# Reshaping an antibody against a phage protein

The target is a phage protein, or possibly one domain of it, and the binder is an antibody Fv. The site is largely acidic: strands bearing hydrophobic side chains, the loop between them, and a neighbouring helix.

Target sequence: MPKTMTNKLNWKAELLKLSETVDEETDRIVVDYIKSRDIQYNNIGVTATDKFTFKDAQEIMKKIEVRLDRAVENNQKEYRVKIGDRIYNIERVYVRENERIMELSLSYAD

Starting Fv: VH: EVQLVESGGGLVQPGGSLRLSCAASGFTISDNYMSWVRQAPGKGLEWVANIGKSSIYTYYLDSLKGRFTISRDNAKNSLYLQMNSLRAEDTAVYYCARRVLATSRDFDPWGQGTLVTVSS VL: DIQMTQSPSSLSASVGDRVTITCRASQGISLSLAWYQQKPGKAPKLLLYAASILQSGVPSRFSGSGSGTDFTLTISSLQPEDFATYYCQQRDQTPYTFGQGTKVEIK

Modelled complex:
Amino acid sequence: MPKTMTNKLNWKAELLKLSETVDEETDRIVVDYIKSRDIQYNNIGVTATDKFTFKDAQEIMKKIEVRLDRAVENNQKEYRVKIGDRIYNIERVYVRENERIMELSLSYAD
Amino acid sequence: EVQLVESGGGLVQPGGSLRLSCAASGFTISDNYMSWVRQAPGKGLEWVANIGKSSIYTYYLDSLKGRFTISRDNAKNSLYLQMNSLRAEDTAVYYCARRVLATSRDFDPWGQGTLVTVSS
Amino acid sequence: DIQMTQSPSSLSASVGDRVTITCRASQGISLSLAWYQQKPGKAPKLLLYAASILQSGVPSRFSGSGSGTDFTLTISSLQPEDFATYYCQQRDQTPYTFGQGTKVEIK
Repeated sequence: MPKTMTNKLNWKAELLKLSETVDEETDRIVVDYIKSRDIQYNNIGVTATDKFTFKDAQEIMKKIEVRLDRAVENNQKEYRVKIGDRIYNIERVYVRENERIMELSLSYAD
Repeated sequence: EVQLVESGGGLVQPGGSLRLSCAASGFTISDNYMSWVRQAPGKGLEWVANIGKSSIYTYYLDSLKGRFTISRDNAKNSLYLQMNSLRAEDTAVYYCARRVLATSRDFDPWGQGTLVTVSS
Repeated sequence: DIQMTQSPSSLSASVGDRVTITCRASQGISLSLAWYQQKPGKAPKLLLYAASILQSGVPSRFSGSGSGTDFTLTISSLQPEDFATYYCQQRDQTPYTFGQGTKVEIK
């Protein structure tokens, strides 16, 4: 059994996944991020290093921990996170393997 | 192994006709959106035509409408481009390609291209 | 028609350099942008689609960003096999126009 959390993940967010479909009558490709599933998370602290290391133009607004999901880890750009009314880009995924947790560094998607 | 092989290119006089073929292997063209793209010698890429899965919906660069027809034969797993009333500006390498969508991200096959030269 | 403008038209770089190529659409195309690599005498190869999604088999040194009208292709550490011409293409609506290309040459 992996030695994961001594505490449960307390808060709810939505995992969004990239959707790309063709409208055959117009040949337009419709691209959007749509809800894939609910996920549970806890907030973790955003450091000064996090803000400078990732980008000046894409400021890390939030950092969360969630259960490990290999699809998200391996396809980071295909996913976004919605927390409340705000949608976030996933700027970095860091995996804590023994705990089976992913840390997600988030920026506003606007 | 996924592969697209174009054929049917060659030298043709202005006003002539030519039919390009694209044989697909390793995947089924009826399950996919297919495309023709061309590149004039020394120039950039130019989209030519798309065909939908049902073959009912076809789309063309406006200047080619009425002269070019995209089609496919699902039994032969092949895509075609019929080119009529050819002009010098149609001289190009013609590629067939599968359109990649998020749900089909495993590969984006392009053929090697077939050269069409329109010259007197 | 949506016009796609790439910058620069050509650049010289050394192995290991960080290379940035930009692509601007004349109107919003959301995320409907692809990047291609083409070597002389060969068919184009898809690198990215949906602006930022790596095609299977493409090395992670390639990345893409942007939405709407302004898009960027970045090669984090240029390798010898990356010397080629790069094209962007909008896939939002017909005609599916390409940028004019960016030739990346060895310095």

Antibody residues are marked heavy or light and numbered sequentially along each chain; unmarked residues belong to the target. All structures and shifts in binding described here are computed, and none has been measured.

Initially, the heavy chain surrounds the target's acidic E24, E25 and D27, with CDR-H3 reaching to E20 and E78. The light chain meets the strand from D27 to V31 and the helix at K77.

## 1. Heavy K53Y + light D92K

Heavy K53 in CDR-H2 grazes E24, while light D92 in CDR-L3 forms a salt bridge with R28. The mutant is a poorer predicted binder than the start. The tyrosine rests against E24 and the lysine makes a backbone hydrogen bond with I29, but the salt bridge is gone. Putting a positive charge beside R28 is a plausible cost, though the two changes cannot be separated.

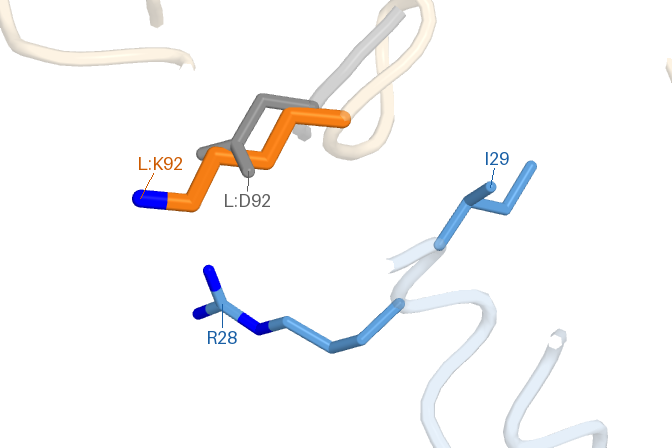
Light D92K, with the old side chain in gray, the new in orange, and target R28 and I29 in blue. Dashes in these pictures mark polar contacts in a single prediction; the text follows the consensus of the predictions, so the two can differ.

## 2. Heavy Y33W

In CDR-H1, heavy Y33 lies against V22 and E24 and hydrogen-bonds to the latter. Tryptophan gives a poorer predicted binder, so the start remains the running best. The larger ring touches both residues but loses the hydrogen bond, suggesting that E24 needs a polar partner more than extra bulk.

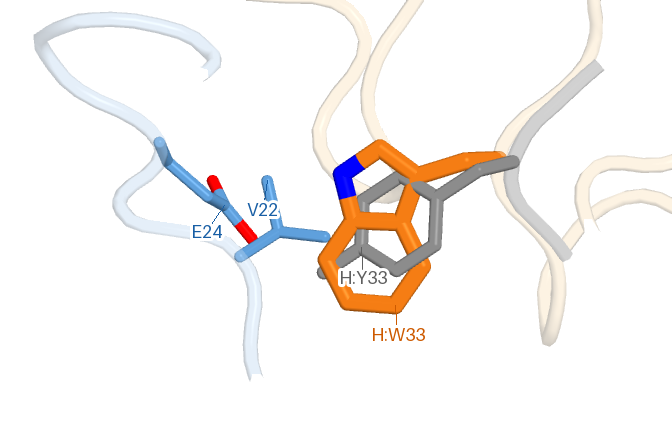
Heavy Y33W beside target V22 and E24.

## 3. Light Y49R + light I53F

Light Y49, a framework residue, brushes E20, and light I53 in CDR-L2 nestles against L18, K77 and E78. This pair also makes a poorer predicted binder. The complex cannot be modelled reliably, so there are no new contacts to explain why.

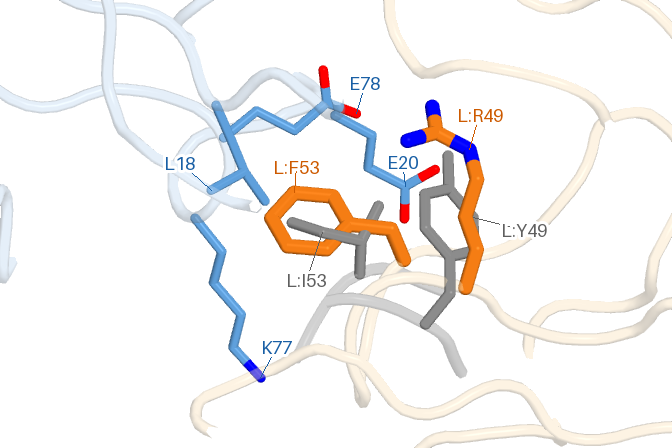
Light Y49R + light I53F with target L18, E20, K77 and E78.

## 4. Heavy Y59E + heavy L101I

Heavy Y59 in CDR-H2 hydrogen-bonds to the backbone of E24 and E25 and covers T26 and D27. Heavy L101 in CDR-H3 contacts E20, V22 and I29. The result is a poorer predicted binder than the start, and its placement on the target is uncertain. A glutamate facing this acidic loop could be repelled, but that is an inference from chemistry alone.

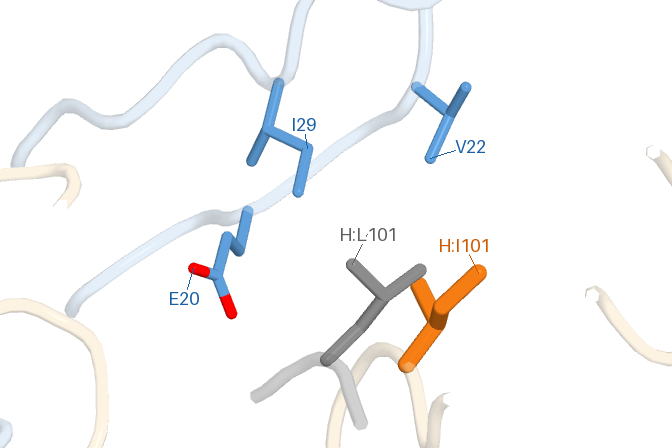
Heavy L101I laid onto the earlier design's pose, with target E20, V22 and I29.

## 5. Heavy Y33R + heavy A102L

Heavy Y33 touches V22 and hydrogen-bonds to E24; heavy A102 in CDR-H3 sits against E20 and bonds to it through the backbone. This mutant is a better predicted binder and becomes the running best. The arginine forms a salt bridge with E24, while the leucine keeps the backbone bond and extends over L18 and S19. Light S30 and light D92 also gain hydrogen bonds to the backbone of V31 and I29, respectively. Both charge pairing and fuller packing probably contribute.

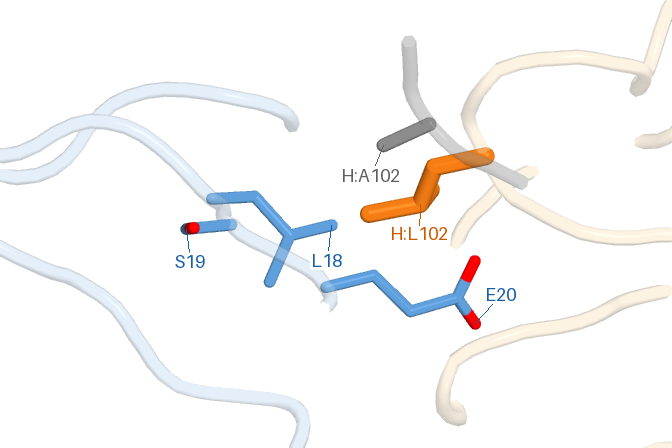
Heavy A102L alongside target L18, S19 and E20.

## 6. Light I53D + light R91L

Light I53 contacts L18, K77 and E78, whereas light R91 in CDR-L3 now only skims I29. Changing both yields a poorer predicted binder than the running best. The aspartate finds no stable partner, the new leucine hardly engages I29, and the antibody shifts, with heavy L102 losing L18. Replacing a hydrophobic contact with an acid near E78 may be the problem.

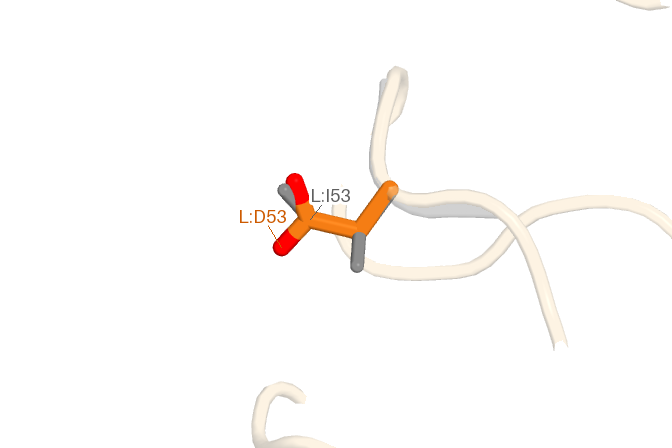
Light I53D, with the old binder laid onto the new pose and no target residue near enough to draw.

## 7. Heavy S54D

Heavy S54 in CDR-H2 has no lasting contact with the target. With aspartate here, the antibody is a better predicted binder, and the change is carried forward with heavy R33 and heavy L102. The aspartate has no steady partner either, so the contacts do not explain the gain.

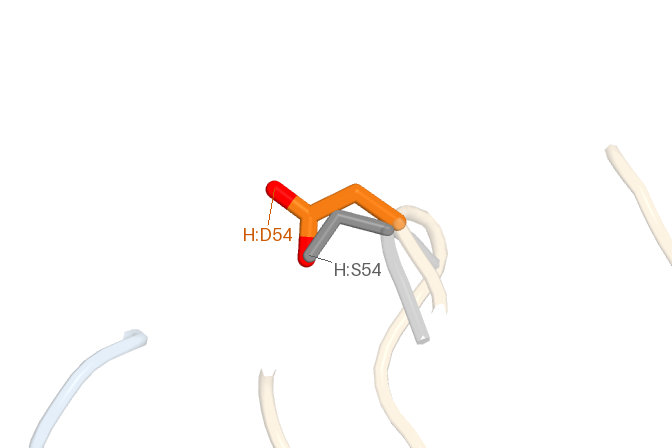
Heavy S54D, with no target residue close enough to show.

## 8. Heavy G52T + heavy L101Y

Heavy G52 in CDR-H2 lies just within reach of E24, and heavy L101 rests on E20 and V22. The mutant is a poorer predicted binder. Threonine adds little at E24, while tyrosine loses V22 and only brushes E20. The aromatic ring may fit this patch less well than leucine, although replacing a glycine could also strain its loop.

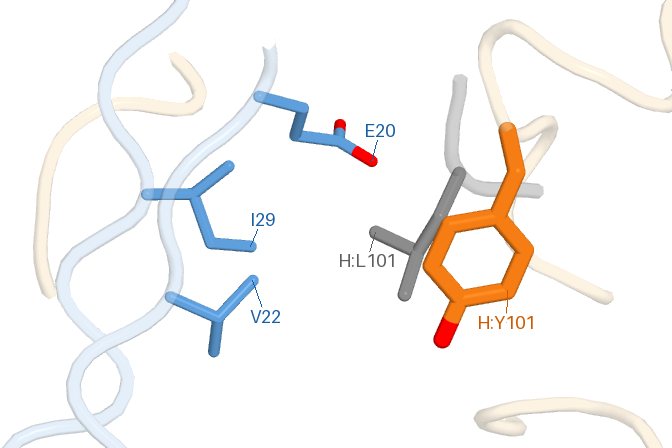
Heavy L101Y with target E20, V22 and I29.

## 9. Heavy R33Y

This change restores the original tyrosine where heavy R33 pairs with E24. It produces a poorer predicted binder, so arginine stays. Tyrosine recovers its V22 contact and E24 hydrogen bond, but the salt bridge disappears, as does the backbone bond between light D92 and I29. As a lone change, it isolates the preference for arginine, probably a matter of complementing the charge on E24.

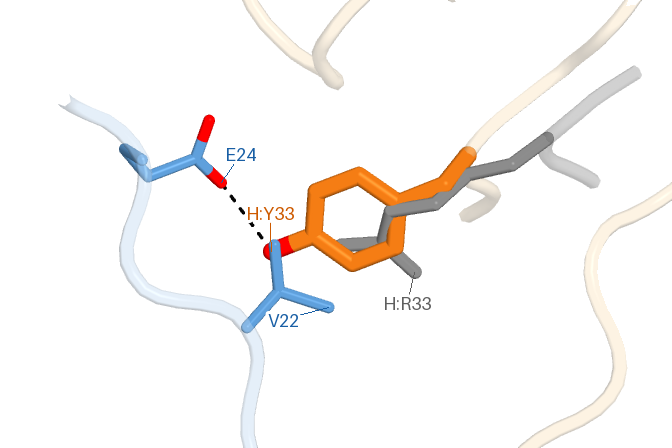
Heavy R33Y next to target V22 and E24.

## 10. Heavy Y57H + light D92N

Heavy Y57 in CDR-H2 leans on E24 and E25; light D92 pairs with R28 and bonds to the I29 backbone. The mutant is about as good a predicted binder as the running best, and neither change is kept. Histidine retains only E24. Asparagine preserves the backbone bond but loses the salt bridge, while neighbouring light Q93 picks up R28, perhaps compensating.

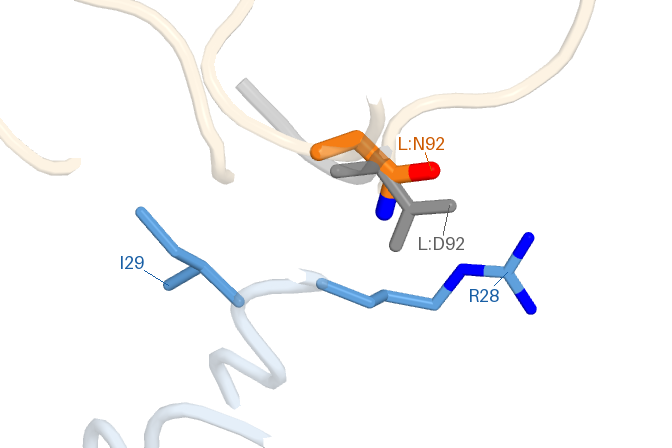
Light D92N with target R28 and I29.

## 11. Heavy N50T + heavy L102M

Heavy N50 in CDR-H2 hydrogen-bonds to D27, and heavy L102 spans L18, S19 and E20. Together these changes make a far poorer predicted binder. Threonine scarcely reaches D27, methionine holds only E20, and heavy L101 loses V22. Weakening a polar anchor and the strand packing at once may account for the size of the drop.

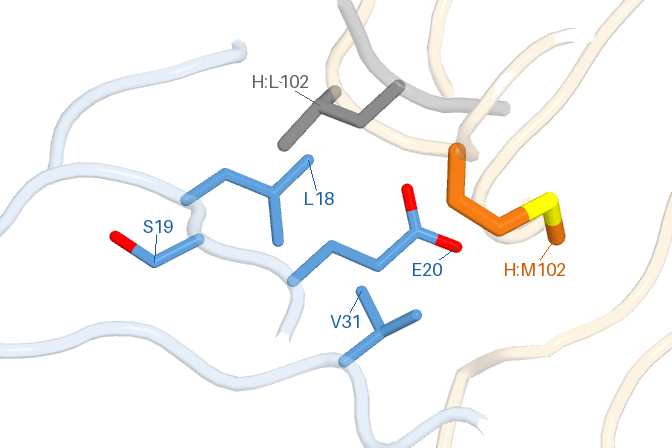
Heavy L102M with target L18, S19, E20 and V31.

## 12. Heavy Y57I + heavy L102R

Heavy Y57 covers E24 and E25, while heavy L102 lies along L18 to E20 and bonds to E20 through the backbone. Again, the mutant is a poorer predicted binder. Isoleucine merely grazes E24, and arginine does the same at E20, without the backbone bond. A nearby acid seems insufficient reason to trade close packing for positive charge, though either change could be responsible.

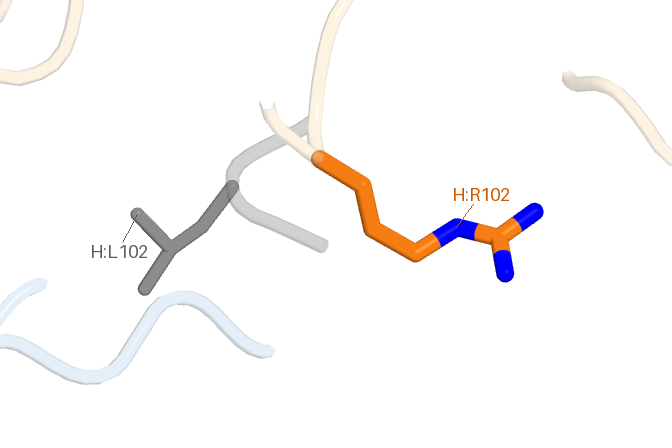
Heavy L102R, with the old binder laid onto the new pose and no target residue within drawing range.

## 13. Light S52A

Light S52 in CDR-L2 makes glancing contact with target Y33 and K77. The alanine mutant is neither a better nor a poorer predicted binder, and serine is retained. Alanine still brushes K77, so the hydroxyl appears to contribute little.

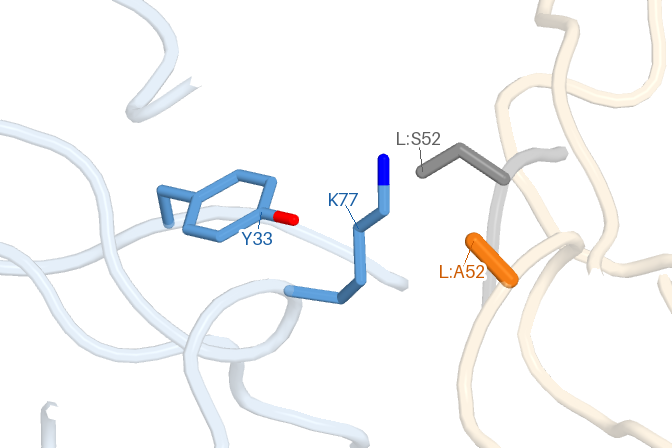
Light S52A near target Y33 and K77.

## 14. Heavy Y59L + light S32D

Heavy Y59 bonds to the E24 backbone and lies over T26 and D27; light S32 in CDR-L1 skims I29 and V31. A poorer predicted binder results. Leucine keeps the packing but has no hydroxyl for the hydrogen bond. Aspartate settles against V31, and light D92 loses its backbone bond with I29. Either lost bond, or a charge against valine, could explain the decline.

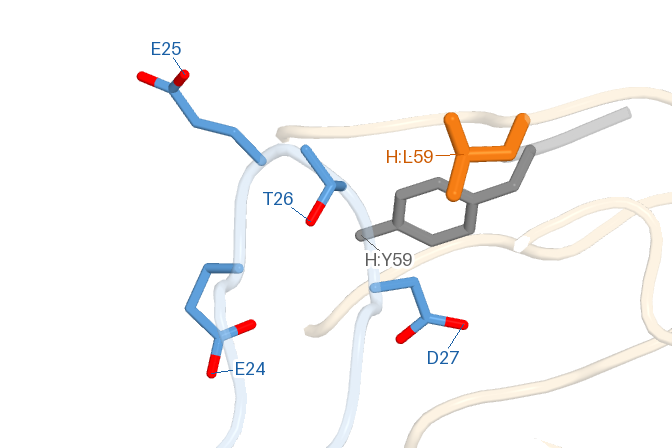
Heavy Y59L with target E24, E25, T26 and D27.

## 15. Light D92Y + light Y96N

Both positions are in CDR-L3, where light D92 engages R28 and the I29 backbone, and light Y96 contacts D27, hydrogen-bonding to its side chain and backbone. This mutant is a better predicted binder, and both changes are kept. Light Y92 lies against R28 and V30, hydrogen-bonds to R28 and preserves the I29 bond. New hydrogen bonds join light L31 to V31, light S32 to I29 and light Q93 to R28. Light N96 hardly reaches D27, so the broader hold on the strand presumably outweighs that loss, although neither change is tested alone.

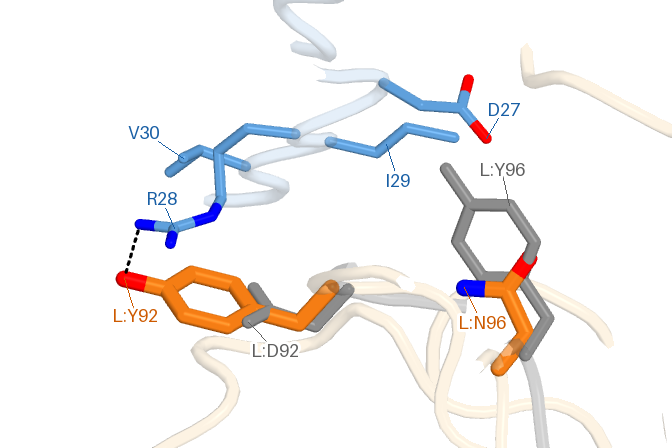
Light D92Y + light Y96N with target D27, R28, I29 and V30.

## What this target wants from a binder

The overall best design carries heavy Y33R + heavy S54D + heavy A102L + light D92Y + light Y96N. It is a far better predicted binder than the start, with a confidently modelled interface.

Final Fv: VH: EVQLVESGGGLVQPGGSLRLSCAASGFTISDNRMSWVRQAPGKGLEWVANIGKDSIYTYYLDSLKGRFTISRDNAKNSLYLQMNSLRAEDTAVYYCARRVLLTSRDFDPWGQGTLVTVSS VL: DIQMTQSPSSLSASVGDRVTITCRASQGISLSLAWYQQKPGKAPKLLLYAASILQSGVPSRFSGSGSGTDFTLTISSLQPEDFATYYCQQRYQTPNTFGQGTKVEIK

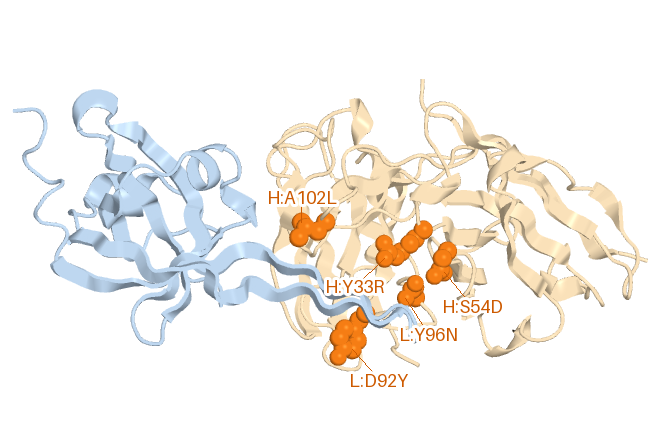
The final complex, with the target in pale blue, the binder in pale orange, and side chains that differ from the start as orange spheres.

The predictions favor well-placed partners for the target's acids: arginine at heavy 33 for E24, alongside the retained heavy R99 and heavy N50 for D27 and heavy R105 for E78. Tyrosines at heavy 57 and heavy 59 cover the acidic loop. Aspartate is preferred to serine at heavy 54, for no visible reason.

Along L18 to V22, the favored design uses aliphatic side chains, with leucines at heavy 101 and heavy 102 and isoleucine at light 53. Along R28 to V31, it uses tyrosine at light 92 and hydrogen bonds from CDR-L1 to the target backbone, making a salt bridge to R28 dispensable.

The predictions disfavor tyrosine or tryptophan at heavy 33. With less certainty, because the changes come in pairs, they also argue against replacing the CDR-H3 leucines, giving up the hydrogen bonds of heavy N50 or heavy Y59, placing lysine beside R28, or putting acids at heavy 59, light 32 or light 53.